The target is an HTH araC/xylS-type domain-containing protein from Rubrivirga sp. SAORIC476: MEEDLASDLGMSTPTFYQRFKDVTGLTPLRFQKEVRLQEARRLLLVGGADAATAGYRVGYNDPSHFSRDYKRPFGEPPMQDVERVRETADAGALD

The starting binder is a nanobody: QVKLEESGGGSVQAGGSLRLSCAASGHTFNILYMGWFRQVPGKEREGVARIWRLFGYTWYADSVRDRFTISQDNAKNTVYLQMNSLKLEDTAIYYCTLERASDSDPDEIYEVWGQGTQVTVSS

Computed backbone of the complex, before any changes:
Amino acid sequence: MEEDLASDLGMSTPTFYQRFKDVTGLTPLRFQKEVRLQEARRLLLVGGADAATAGYRVGYNDPSHFSRDYKRPFGEPPMQDVERVRETADAGALD
Amino acid sequence: QVKLEESGGGSVQAGGSLRLSCAASGHTFNILYMGWFRQVPGKEREGVARIWRLFGYTWYADSVRDRFTISQDNAKNTVYLQMNSLKLEDTAIYYCTLERASDSDPDEIYEVWGQGTQVTVSS
């Protein structure tokens, strides 16, 4: 992936990695994983997917691995995060 | 190696406020999350607040939600914990934490902990 992007932009792979690091503070592979976790949350909250489906759609084969990785940025496993967000939205809508 | 330096702890009366700071120095690449844990001696430590550096998403424990605010200054690799409306049960040692990914393995994530700073809330 990174090699393909560097080639498409007409630069060496090391130059591409350095520029990506300078802008994002992350390697491309790590950045992609962060984006996938963000997408999984959107699928859970907006798309109505359950945890297994959301995890599968963003590239997880193991629901336990997905739940662990999801908890890192969001503080809770997927189903607890969804319930908390729905409770907050319901309370705010009633107010 | 990444090192964390905490500051801002101290004593305050119930209802008061404190602001904790935590600066990361050293190898600060691939830092994914920063946050705060706290521990009352003799009890298990608990997560307090956490920020996802890339997207700015924040998380809070239910016990501090709406009273504490985590924020970040990425140019300084620093996070802050603004603690308002402090209660006696907020008395604890507060630890800054960060998680970073290995440069070579994106699935290898490890934690770095600060030395801790005491927060004491009195009536």

The site is largely helical. Target E34 lies beside a hydrophobic patch that includes L37, P73 and F74, and the target also presents the basic residues K21, R30, K33, R41 and R72. Numbering is sequential along each chain and follows no antibody scheme. All structures and binding effects here are computed, so experiments might show otherwise. Each round mutates the baseline, the best design so far.

## Round 1: Y33F and W52K

Consider Y33F with W52K. Relative to the starting baseline, predicted affinity is lowered. Binder Y33 in CDR1 and W52 in CDR2 both hydrogen-bond to target E34 and rest against target P73. The variant cannot be placed reliably, so the two effects cannot be separated.

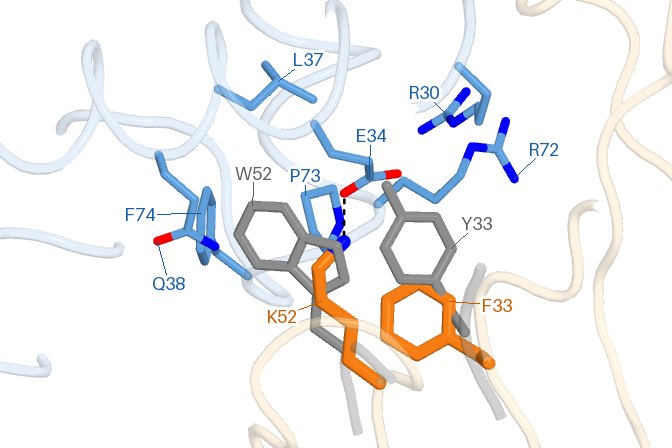
W52K and Y33F, with old side chains gray, new ones orange and target residues, including E34 and P73, blue. Dashes in these pictures mark polar contacts in a single prediction; a bond that most other predictions lack is treated as absent in the text.

## Round 2: T58K and A101S

Here T58K and A101S are examined. Predicted binding is enhanced, and both join the baseline. Binder position 58 in CDR2 makes no steady contact before or after, while position 101 in CDR3 keeps touching target R30. Binder P106 shifts from target L29 to K33, but the contacts do not clearly explain the gain.

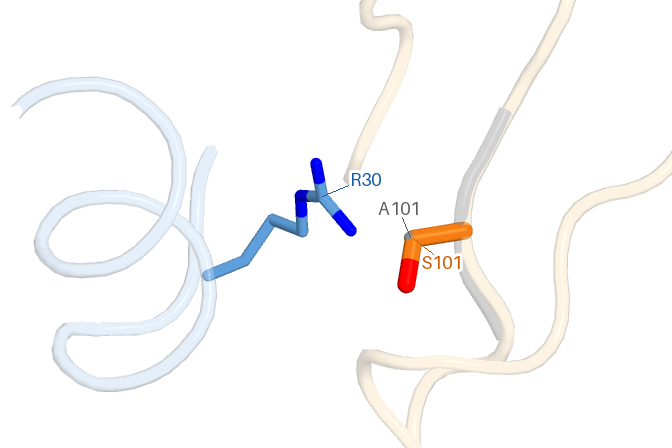
A101S beside target R30.

## Round 3: F29D

In silico, F29D should raise affinity, and it is carried forward. In CDR1, the phenylalanine lies against target K21, G25, L26 and T27. Aspartate retains only the lysine and forms a salt bridge with it, suggesting that charge pairing is worth more here than broad aromatic contact. Binder Y33 also gains a hydrogen bond to target R30.

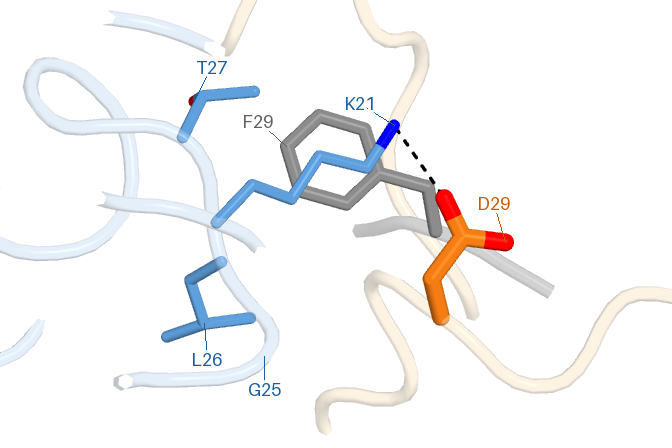
F29D with target K21, G25, L26 and T27.

## Round 4: L32V and P106Y

The variant with L32V and P106Y is predicted to bind less strongly, so the baseline stands. In CDR3, tyrosine keeps the proline's contacts and adds target K33. In CDR1, the shorter valine only grazes target L26 and R30, against which leucine fits closely. That looser fit may contribute, as may the lost hydrogen bond between binder Y33 and target R30.

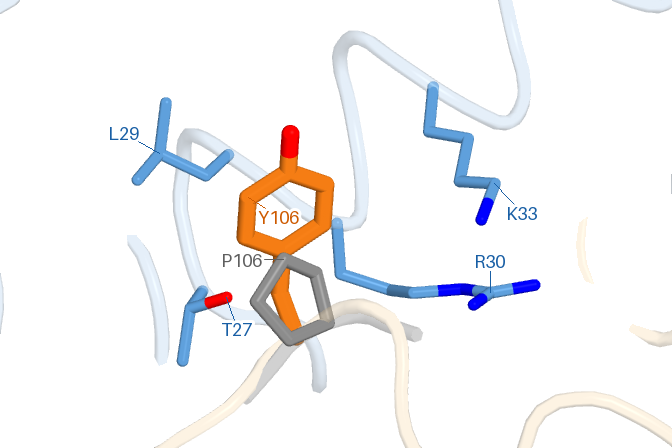
P106Y with target L29, R30 and K33.

## Round 5: L32A and F55E

Consider L32A with F55E. Predicted affinity is sharply lowered, and no dependable pose emerges. Alanine probably cannot span the distance to target L26 and R30. In CDR2, glutamate replaces a ring lying against target E34, V35 and Q38, which could bring like charges together.

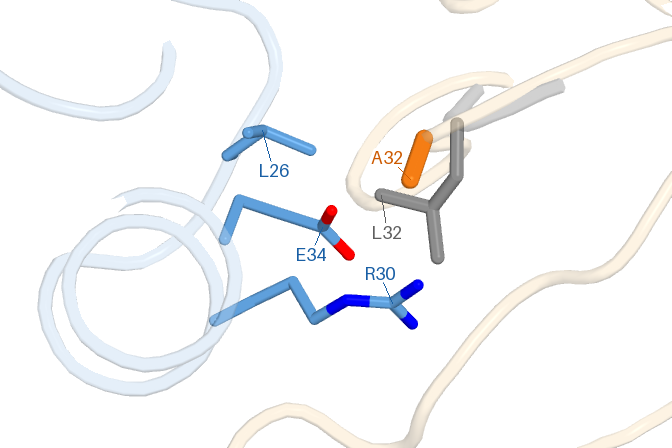
L32A with target L26, R30 and E34.

## Round 6: I109E

Here I109E is examined. Modelled binding is diminished. The CDR3 isoleucine touches target R72, whereas glutamate forms salt bridges with target R30, K33 and R72. However, binder N30, L32 and Y33 lose interactions with target T27, L26 and R30, respectively. The new ion pairs apparently fail to repay that disturbance or the cost of desolvating a charge.

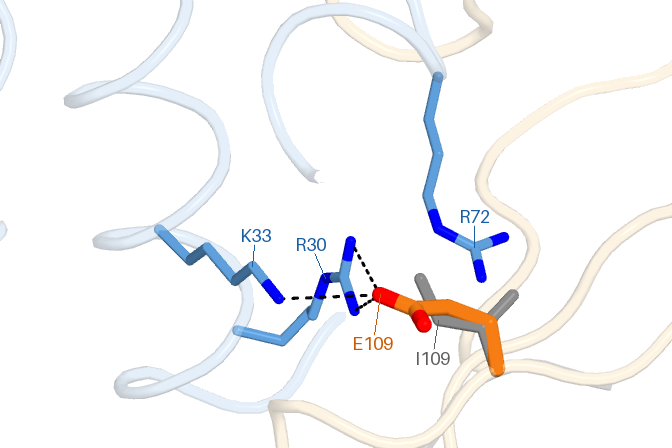
I109E among target R30, K33 and R72.

## Round 7: I31M and E99D

In silico, I31M with E99D should raise affinity, and both enter the baseline. Binder position 31 in CDR1 only brushes target L26 in either form, and the shorter acid in CDR3 preserves the salt bridge to target R72. Binder W59 gains contact with target E76, while an unfavorable approach of binder D107 to target D69 disappears. Some hydrogen bonds are lost too, and neither mutation can be credited alone.

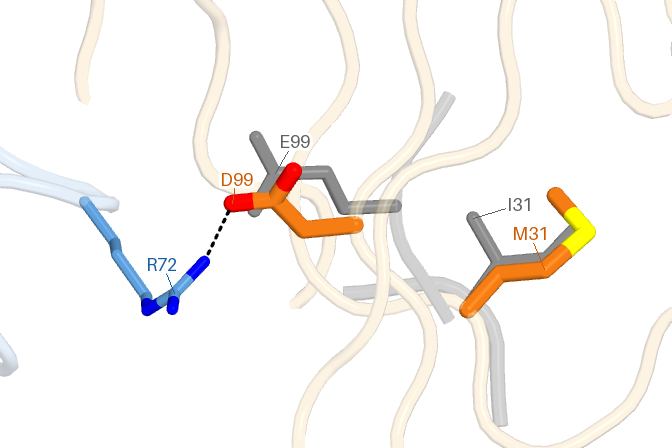
E99D and I31M, with target R72.

## Round 8: Y57T and D99E

The variant with Y57T and D99E is expected to bind about as strongly, and the baseline is unchanged. In CDR2, threonine keeps contact with target F74 but loses the tyrosine's hydrogen bond and packing with target R41. Either acid at binder position 99 pairs with target R72. The target R41 contact may be dispensable, unless the mutations offset each other.

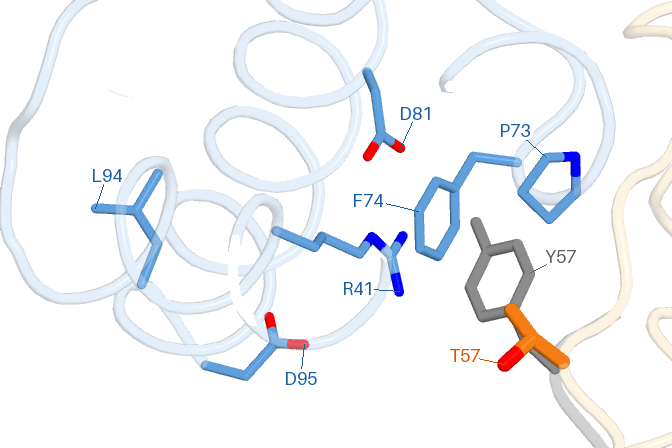
Y57T with target R41 and F74.

## Round 9: Y33S and Y57K

Consider Y33S with Y57K. Computed affinity falls far below the baseline, and the binding geometry is uncertain. Serine is probably too short to reproduce the hydrogen bonds of binder Y33 to target R30 and E34. Lysine could also be repelled by target R41.

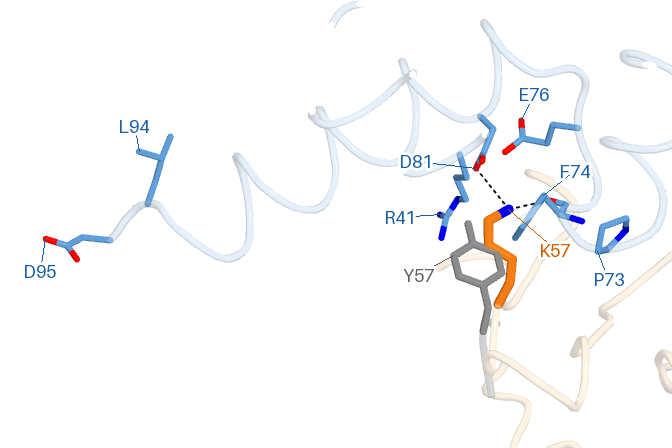
Y57K with target R41, F74 and E76.

## Round 10: W52R

Here W52R is examined. Predicted binding is greatly diminished. Arginine forms a salt bridge with target E34, hydrogen-bonds to target Q38 and still touches target P73 and F74. It nevertheless loses the tryptophan's packing against target E34, L37 and Q38. Polar bonds seem a poor substitute for a broad ring that fits this surface.

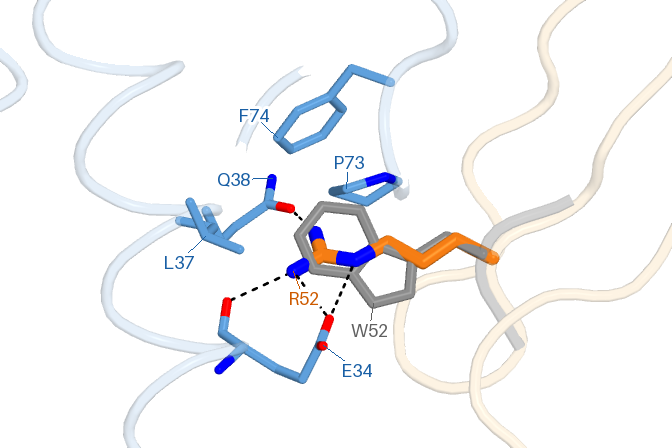
W52R with target E34, L37, Q38, P73 and F74.

## Round 11: F55K

In silico, F55K should lower affinity substantially. The phenylalanine covers target E34, V35 and Q38, while the lysine variant has no trustworthy placement. Although lysine could in principle pair with the glutamate, this result and round 5 suggest that the position prefers a nonpolar ring to either charge.

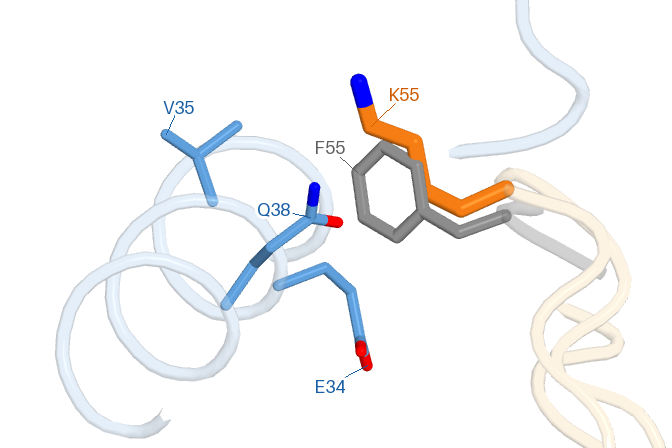
F55K with target E34, V35 and Q38.

## Round 12: Y33F

The Y33F variant is predicted to bind far less strongly. The ring still meets target R72 and P73, but without the hydroxyl it loses the hydrogen bonds to target R30 and E34. Because nothing else is mutated, that hydroxyl appears central to the interface.

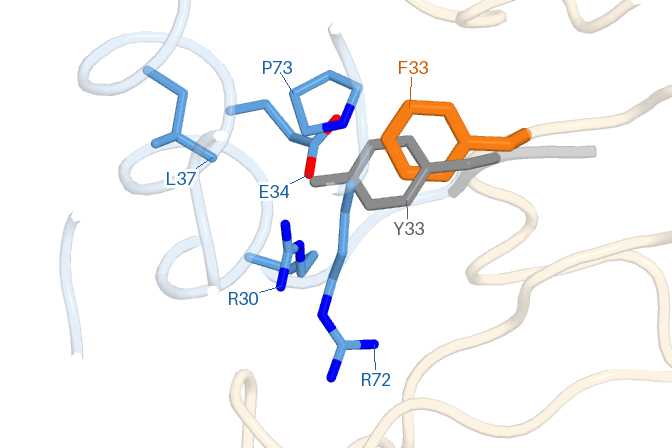
Y33F with target R30, E34, R72 and P73.

## Round 13: L32N and R50D

Consider L32N with R50D. Predicted affinity is much lower, and the new contacts cannot be assigned with confidence. Asparagine puts a polar amide where leucine meets target L26 and R30. In CDR2, aspartate probably lacks the reach that lets arginine hydrogen-bond to the backbone of target R72. Either could be responsible.

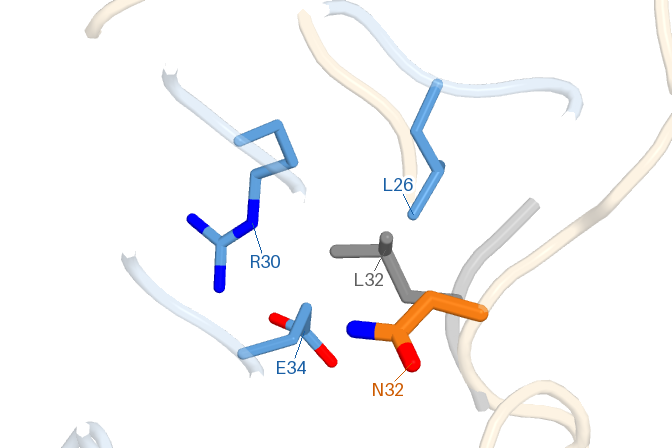
L32N laid onto the earlier design's pose, with target L26, R30 and E34.

## Round 14: W52Y and K58L

Here W52Y and K58L are examined. Modelled binding is severely diminished, with no reliable arrangement of the complex. Binder K58 has no steady target contact, so the likelier cause is that tyrosine cannot match the tryptophan's fit around target E34, L37 and F74, though this round does not isolate it.

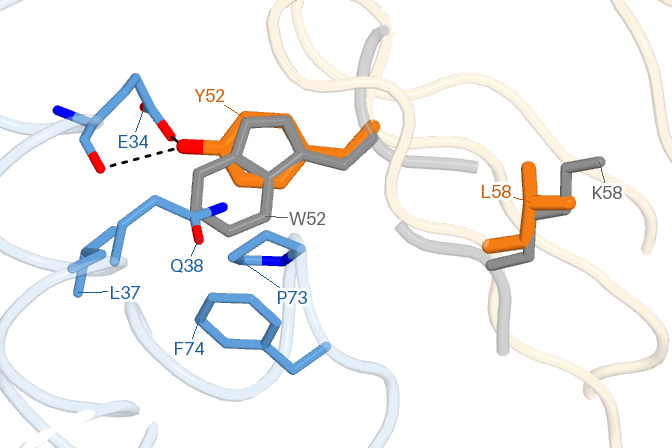
W52Y and K58L, with target E34, L37 and F74.

## Round 15: N30T and S101W

In silico, N30T with S101W should lower affinity markedly. In the baseline, binder N30 makes a backbone-to-backbone hydrogen bond with target G25, and binder S101 sits against target R30. Tryptophan may crowd that arginine, or branched threonine may distort CDR1, but the variant's pose is too uncertain to tell.

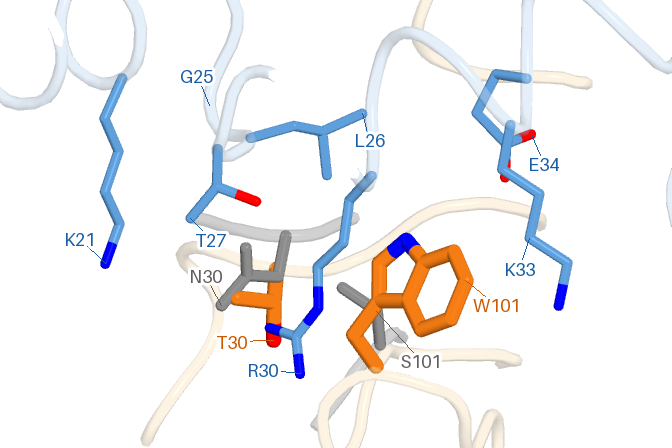
S101W and N30T, with target G25 and R30.

## Round 16: N30R and S101G

The variant with N30R and S101G is expected to bind less strongly. The new arginine keeps the backbone bond to target G25 but brings positive charge near target K21, and glycine scarcely reaches target R30. Both repulsion and lost packing may contribute.

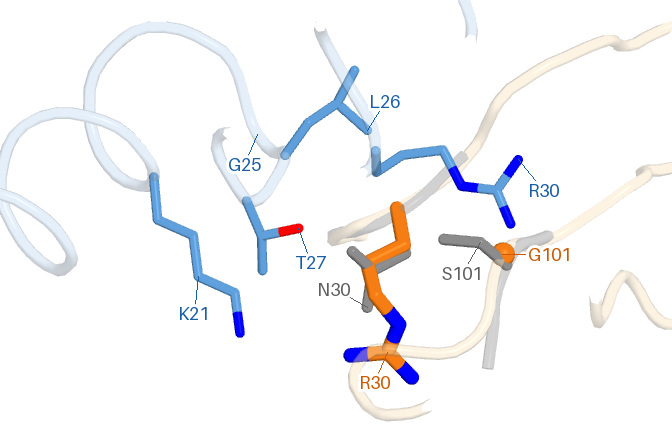
N30R and S101G, with target K21, G25 and R30.

## The final design

The best design is the baseline from round 7, carrying F29D, I31M, T58K, E99D and A101S. It is predicted to bind far better than the start, with moderate confidence in the modelled interface.

Its sequence is: QVKLEESGGGSVQAGGSLRLSCAASGHTDNMLYMGWFRQVPGKEREGVARIWRLFGYKWYADSVRDRFTISQDNAKNTVYLQMNSLKLEDTAIYYCTLDRSSDSDPDEIYEVWGQGTQVTVSS

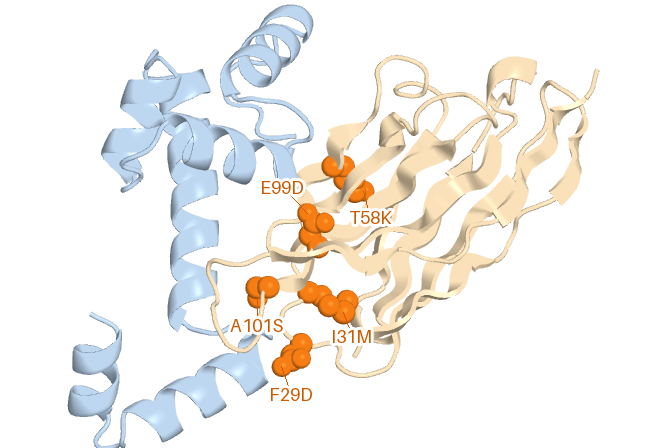
The final complex, with the target pale blue, the binder pale orange and the mutated side chains as orange spheres.

The predictions favor an aromatic core around target E34: tyrosine with its hydroxyl at binder position 33, tryptophan at 52 and phenylalanine at 55. Around this core, they favor acids facing the target's basic residues, with binder D29 paired to target K21, binder D99 to target R72 and binder D107 to target K33. Paired mutations suggest, less firmly, keeping binder L32, R50 and a small side chain such as serine at 101.

They disfavor replacing the core rings with charged side chains, even ones complementary to target E34. They also disfavor glutamate at binder position 109, where added salt bridges come with lost contacts in CDR1.